A tyrosine lies on the helical face of this target, a bacterial putative addiction module antidote protein, with acidic residues on either side of it and hydrophobic ones nearby. The binder is a nanobody of 126 residues, numbered sequentially along its chain rather than by an antibody scheme. All structures and binding effects described here are computed, not measured.

The target sequence is: MPTISHDESMAQVFREDPAYALDLLNSILEDGEPAELLIALRQMTKAFGGVQAVAESSGLNATQLYRTLSADGNPALSTLTAILKTMGLRLAVTPVKAA

The starting nanobody is: QVQLVESGGGLVQAGGSLRLSCAVSGRTIKHWFMGWFRQAPGKEREFVATISYSGIFTLYADSVKGRFTISRDTAKNMVFLQMNSLKIEDTALYYCAVRKPVTDYPLDAVEGYDYWGQGTQVTVSS

In the starting model, the binder's CDR1 lies against that tyrosine, Tyr20, while CDR2 meets target Glu16 and Asp17, and CDR3 stretches from target His6 to Arg42. Each design edits the binder's parent sequence, meaning the best sequence up to that point.

The modeled complex suggests that changing threonine 28 to serine and histidine 31 to phenylalanine tightens binding. In CDR1, Phe31 gives up the histidine's hydrogen bond to target Asp23, but keeps the backbone hydrogen bond to Tyr20, still rests against Tyr20, Asp23 and Leu24, and now reaches Ser27. Position 28 makes no lasting contact in either form, so broader nonpolar packing at 31 is the likelier cause, although the edits are not separated. Both enter the parent sequence.

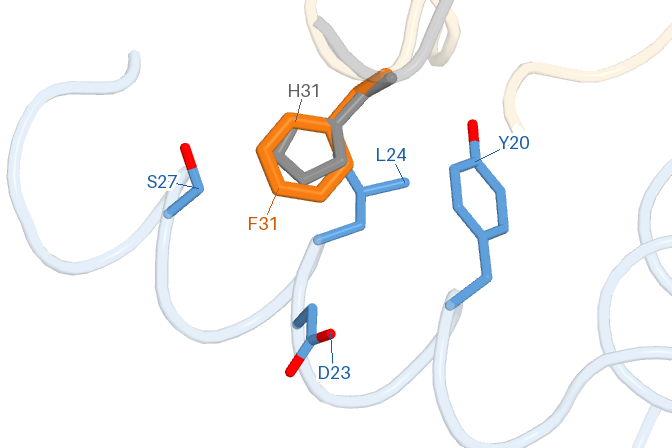
Histidine 31 to phenylalanine is shown beside target Tyr20, Asp23, Leu24 and Ser27, with the old side chain gray, the new one orange and target residues blue. These views use one predicted model apiece and draw its polar contacts as dashes; the discussion ignores those that don't recur across predictions.

The binder is next altered by phenylalanine 33 to leucine and isoleucine 56 to arginine, and its predicted grip loosens. Leu33 retains target Met10 but loses Val13. Arg56, in CDR2, forms a salt bridge with target Asp17 and leaves Glu16, while binder Asp104 slips off target Pro2 and approaches the like-charged Asp7. The new ion pair apparently fails to offset these changes, and neither edit is kept.

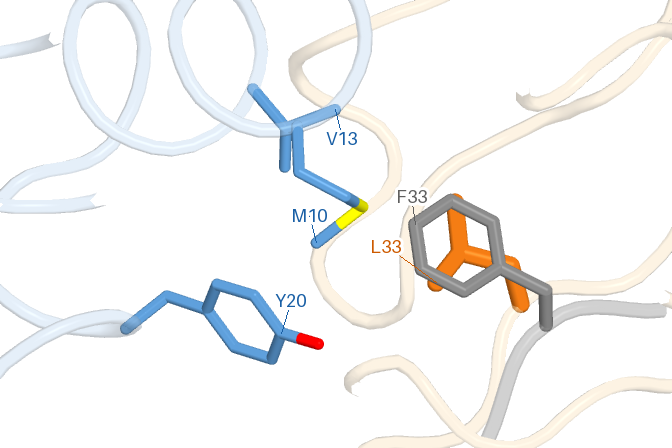
Phenylalanine 33 to leucine is shown with target Met10, Val13 and Tyr20.

Put simply, phenylalanine 31 to asparagine with tyrosine 105 to leucine is expected to make the binder stick about as before. Asn31 keeps target Tyr20 and Leu24, loses Asp23 and hydrogen-bonds to Ser27. Leu105, in CDR3, loses the backbone hydrogen bond to target His6. Binder Val102 gains target Leu24, and Asp104 again moves from Pro2 toward Asp7. Gains and losses may cancel, and the parent sequence stands.

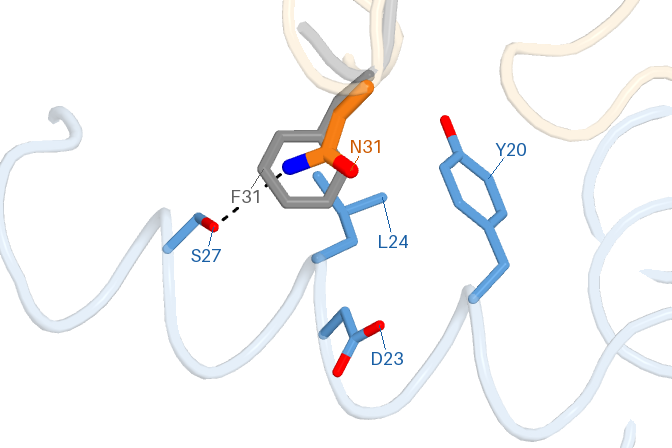
Phenylalanine 31 to asparagine is shown with target Tyr20, Asp23, Leu24 and Ser27.

Carrying phenylalanine 31 to serine and threonine 103 to valine, the binder is predicted to be much weaker than the parent sequence. Serine holds only the backbone bond to target Tyr20 and seems too small to cover the helix. Val103 loses the backbone hydrogen bond that Thr103 makes to target His6. A new salt bridge between binder Lys100 and target Glu36 does not rescue the design, which is dropped.

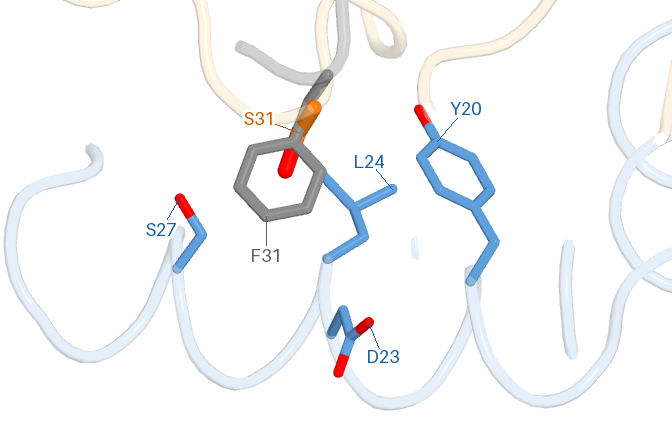
Phenylalanine 31 to serine is shown with target Tyr20, Asp23, Leu24 and Ser27.

The model suggests that isoleucine 56 to threonine tightens binding. Isoleucine lies against target Glu16 and Asp17, whereas threonine only grazes them. A smaller, polar residue plausibly suits this acidic edge better than a hydrocarbon does. Farther away, binder Val102 gains target Leu24 and Leu107 gains His6, so the benefit may partly reflect how CDR3 settles. Thr56 joins the parent sequence.

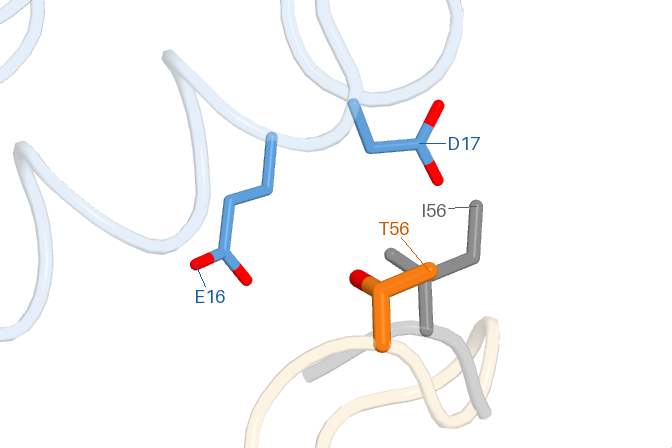
Isoleucine 56 to threonine is shown with target Glu16 and Asp17.

With the edits phenylalanine 31 to leucine and lysine 100 to proline, the computed grip loosens. Leu31 keeps most of the ring's contacts but falls short of target Ser27. Lys100 only brushes target Glu36, yet with proline there binder Val102 loses Ala40, and Asp104 loses Ile39 and its salt bridge to Arg42, although Leu107 gains Ser9. Proline restricts the backbone and may reshape CDR3. The pair is discarded.

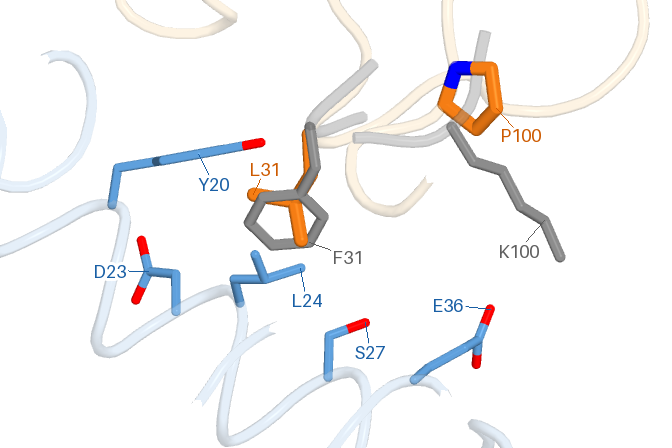
Phenylalanine 31 to leucine and lysine 100 to proline are shown with target Tyr20, Asp23, Leu24, Ser27 and Glu36.

Phenylalanine 57 to valine with threonine 103 to serine should, by prediction, make the binder stick far less tightly. In CDR2, the ring lies over target Gln12 and Val13, while the smaller valine meets Val13 and Glu16. Ser103 loses the backbone bond to target His6, and binder Leu107 leaves His6 too. Either the missing ring or the looser hold on the histidine could be responsible, and neither edit survives.

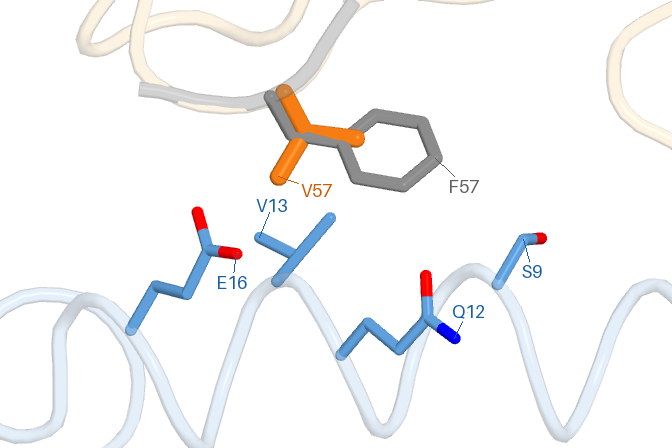
Phenylalanine 57 to valine is shown with target Ser9, Gln12, Val13 and Glu16.

Carrying serine 54 to aspartate and tyrosine 105 to phenylalanine, the nanobody is expected to be a much weaker binder. Ser54, in CDR2, hydrogen-bonds to target Asp17, whereas aspartate sets one negative charge beside another. Phe105 preserves the backbone bond to target His6, though binder Leu107 loses that residue. Repulsion is the readiest explanation, and the parent sequence is unchanged.

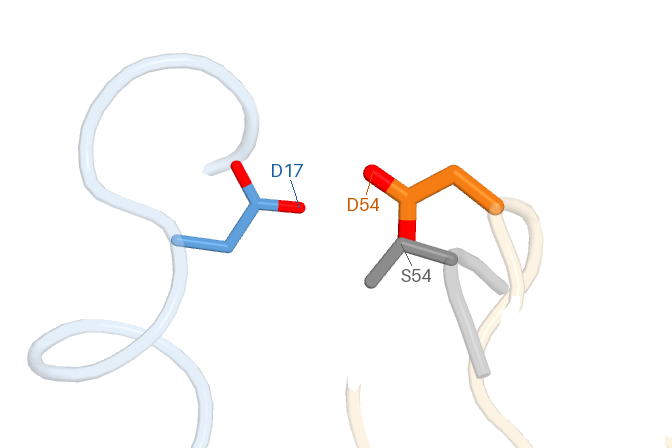
Serine 54 to aspartate is shown with target Asp17.

The modeled complex indicates that tyrosine 53 to arginine with proline 101 to tryptophan greatly loosens binding. Arg53, in CDR2, still lies against target Tyr20. In CDR3, however, the compact proline rests on target Leu24, and tryptophan meets Glu36 instead. Binder Phe31 loses Leu24 and Ser27, and Val102 loses Ala40, as though the indole pushes the proteins out of register. Both edits are set aside.

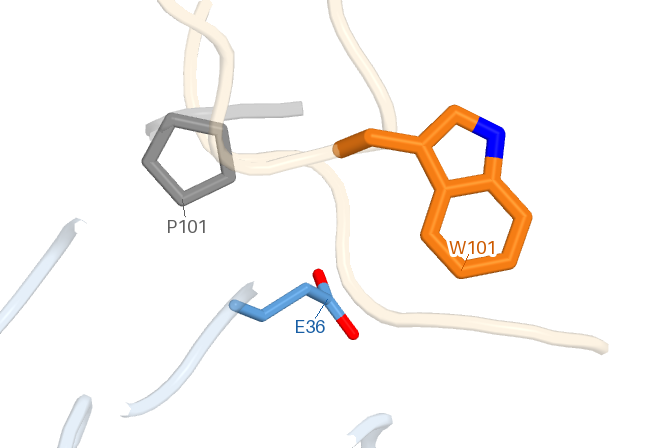
Proline 101 to tryptophan is shown with target Glu36, the old binder laid onto the new pose.

The binder is then altered by proline 101 to phenylalanine alone, and its predicted grip is sharply loosened. The ring touches target Leu24, Ile28 and Glu36, but binder Phe31 is pulled off Tyr20, Asp23 and Leu24. An edited residue can thus gain contacts at the expense of a neighboring loop. Pro101 stays, probably being valuable for its compactness, its rigid backbone or both.

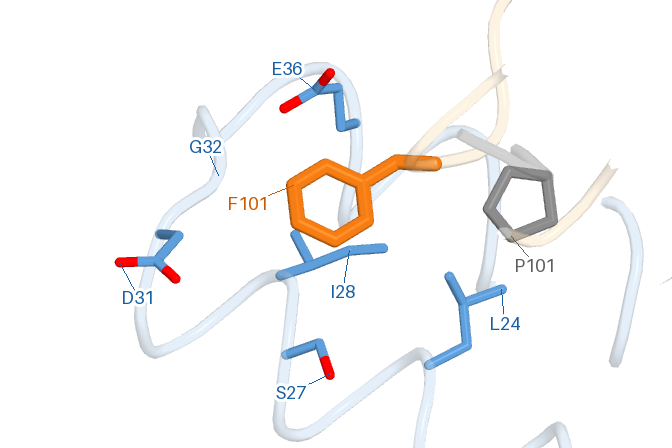
Proline 101 to phenylalanine is shown with target Leu24, Ser27, Ile28 and Glu36, the old binder laid onto the new pose.

Put simply, serine 54 to arginine leaves the binder sticking about as tightly as before in the model. The hydrogen bond to target Asp17 becomes a salt bridge, and binder Thr56 settles against the same aspartate. The costs of desolvating and ordering a long side chain may absorb the electrostatic gain. The parent sequence keeps its serine.

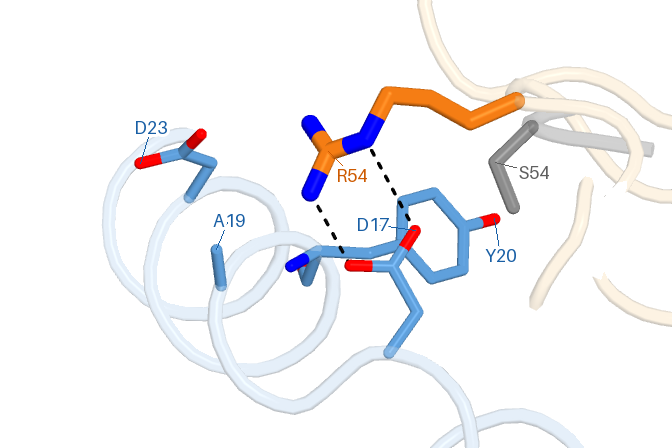
Serine 54 to arginine is shown with target Asp17, Ala19, Tyr20 and Asp23.

Bearing arginine 99 to histidine and tyrosine 105 to leucine, the binder is predicted to be far weaker. Position 99, in CDR3, only skims target His6 in either form, while Leu105 again loses its backbone bond there. Because Leu105 appears earlier in a roughly neutral design, Arg99 may help support the loop, but the contacts do not explain so large a loss. The edits are not retained.

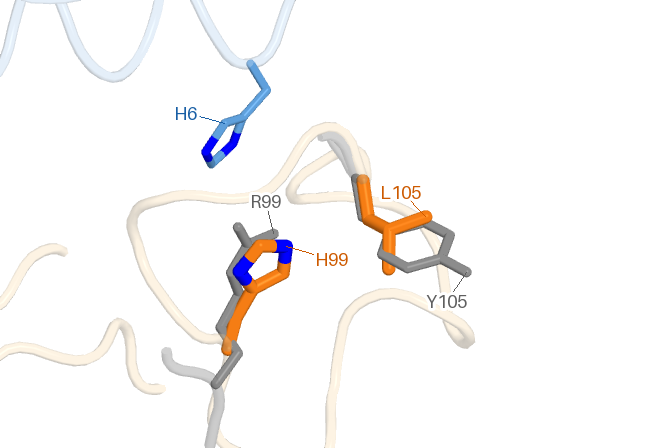
Arginine 99 to histidine and tyrosine 105 to leucine are shown with target His6.

Modeling suggests that serine 54 to alanine with proline 101 to methionine greatly loosens binding. The complex cannot be placed reliably, so its new contacts are unknown. Alanine lacks the hydroxyl that bonds to target Asp17, and methionine replaces the rigid ring against target Leu24 with a flexible chain. Either could matter, and both are rejected.

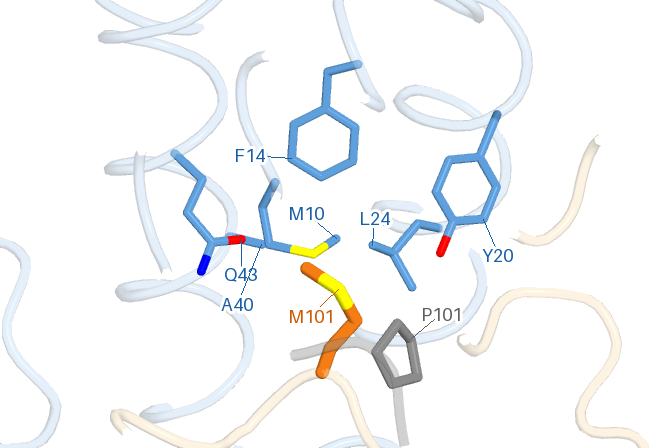
Proline 101 to methionine is shown with target Met10, Phe14, Tyr20, Leu24, Ala40 and Gln43.

After the edits phenylalanine 57 to threonine and leucine 107 to tryptophan, the expected grip is much looser. Here too the binding geometry is uncertain. Threonine removes the ring over target Gln12 and Val13, and tryptophan may be too bulky where leucine fits against target His6 and Met10. The parent sequence stands.

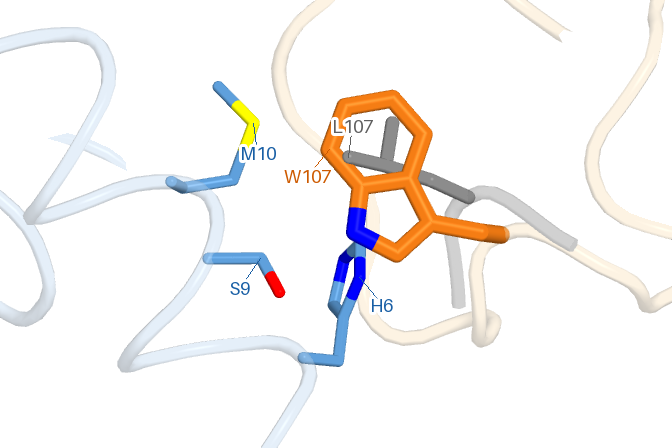
Leucine 107 to tryptophan is shown with target His6, Ser9 and Met10.

Proline 101 to alanine with leucine 107 to isoleucine is predicted to make the binder stick much less tightly. Ala101 still touches target Leu24, but Ile107 exchanges target His6 and Met10 for Ser9. Branching closer to the backbone may spoil the fit at 107, and alanine lacks proline's constraint on the loop, so avoiding bulk may not be enough. Neither edit is adopted.

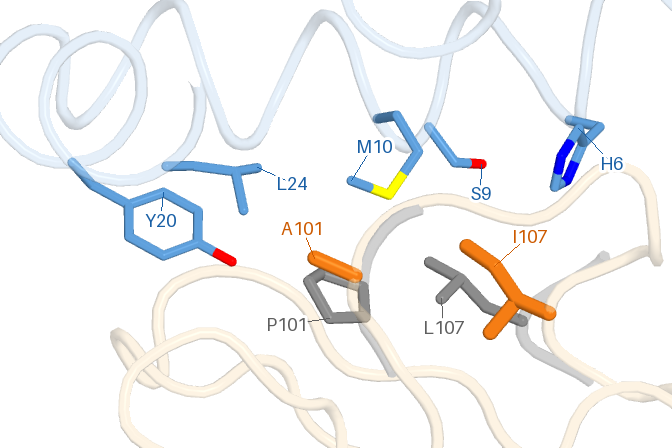
Proline 101 to alanine and leucine 107 to isoleucine are shown with target His6, Ser9, Met10, Tyr20 and Leu24.

Carrying phenylalanine 31 to tyrosine and serine 54 to asparagine, the nanobody is computed to be a far weaker binder. Asn54 maintains the hydrogen bond to target Asp17, but Tyr31 loses target Leu24, and binder Asp104 and Leu107 lose Ile39 and His6, respectively. Both replacements are larger and may shift the binder slightly, though their separate effects are unknown. They are left behind.

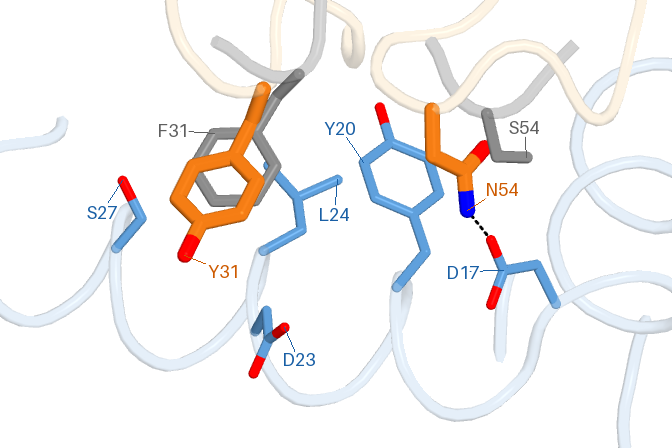
Phenylalanine 31 to tyrosine and serine 54 to asparagine are shown with target Asp17, Tyr20, Asp23, Leu24 and Ser27.

The model suggests that phenylalanine 31 to lysine with valine 102 to histidine greatly loosens binding. No dependable arrangement of the complex emerges. In the parent sequence both residues touch target Leu24, and Val102 also nestles against Glu36, Ile39 and Ala40. A charge and a larger polar ring plausibly suit this largely hydrophobic surface poorly, and the design is dropped.

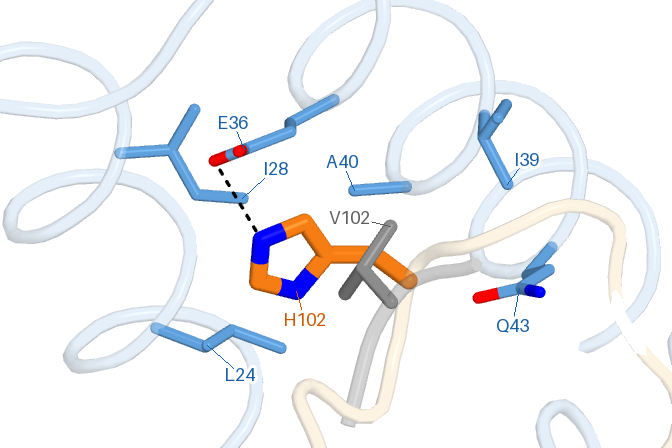
Valine 102 to histidine is shown with target Leu24, Ile28, Glu36, Ile39, Ala40 and Gln43.

The binder is altered by phenylalanine 57 to tryptophan and tyrosine 105 to glutamate, and its predicted grip tightens. Trp57 retains target Gln12 and Val13, extends to Ser9 and Glu16, and hydrogen-bonds to Gln12. Glu105 keeps the backbone bond to target His6. The indole, which offers both a wider face and a hydrogen-bond donor, is the likelier source of the gain, though it is not tested alone. Both edits enter the parent sequence.

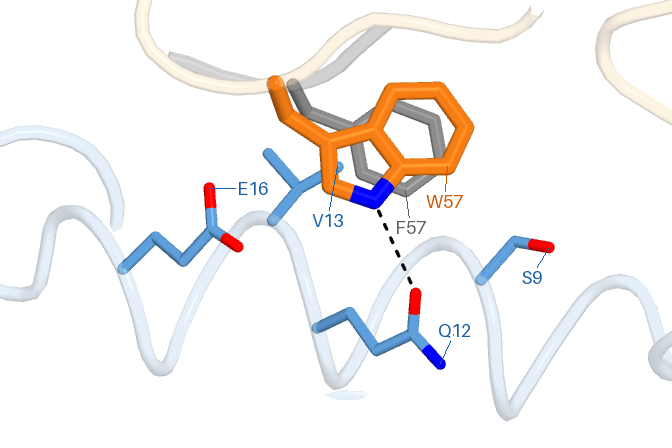
Phenylalanine 57 to tryptophan is shown with target Ser9, Gln12, Val13 and Glu16.

Tyrosine 53 to tryptophan with aspartate 104 to serine makes the modeled binder stick far less tightly. Trp53 has only a glancing contact with target Tyr20, against which the tyrosine rests. Ser104 loses the salt bridge to target Arg42 and most of its contact with Ile39. Either loss could contribute, and the edits are not kept.

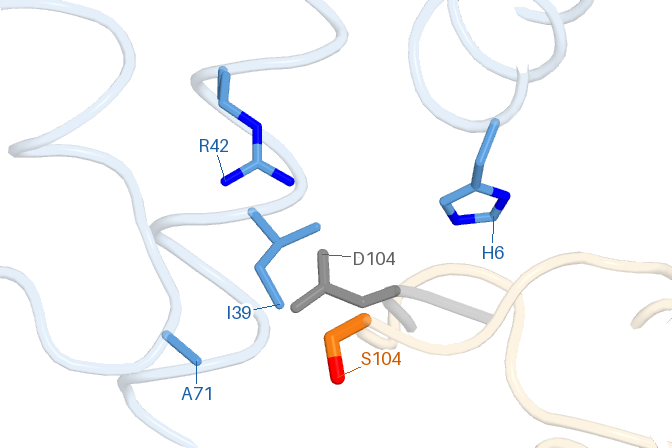
Aspartate 104 to serine is shown with target His6, Ile39, Arg42 and Ala71.

The best design overall therefore combines threonine 28 to serine, histidine 31 to phenylalanine, isoleucine 56 to threonine, phenylalanine 57 to tryptophan and tyrosine 105 to glutamate. It is predicted to bind far better than the starting nanobody, with a confidently modeled interface.

Its sequence is: QVQLVESGGGLVQAGGSLRLSCAVSGRSIKFWFMGWFRQAPGKEREFVATISYSGTWTLYADSVKGRFTISRDTAKNMVFLQMNSLKIEDTALYYCAVRKPVTDEPLDAVEGYDYWGQGTQVTVSS

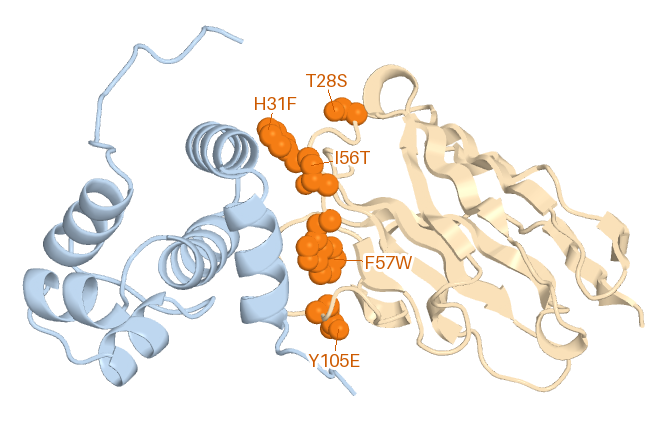
The final complex is shown with the target pale blue, the binder pale orange and the side chains that differ from the start as orange spheres.

Against this target, the predictions favor aromatic side chains laid along the helices: binder Phe31 over target Tyr20, Asp23, Leu24 and Ser27, Tyr53 against Tyr20, Phe33 on Met10 and Val13, and Trp57 from Ser9 to Glu16. Asparagine may be tolerated at 31. Beside target Asp17, they favor small polar residues at binder positions 54 and 56, with arginine at 54 bringing no clear benefit. In CDR3, they favor compact Pro101 and Val102 against target Leu24, Leu107 against His6 and Met10, an acid at 104 facing Arg42, and backbone hydrogen bonds from 103 and 105 to His6.

The clearest predicted liability is a bulky ring at binder position 101, which displaces Phe31. With less certainty, because these edits come in pairs, the predictions also argue against an acid at 54, smaller side chains at 33 and 57, serine or lysine at 31, proline at 100, and replacement of Arg99, Val102, Thr103, Asp104 or Leu107.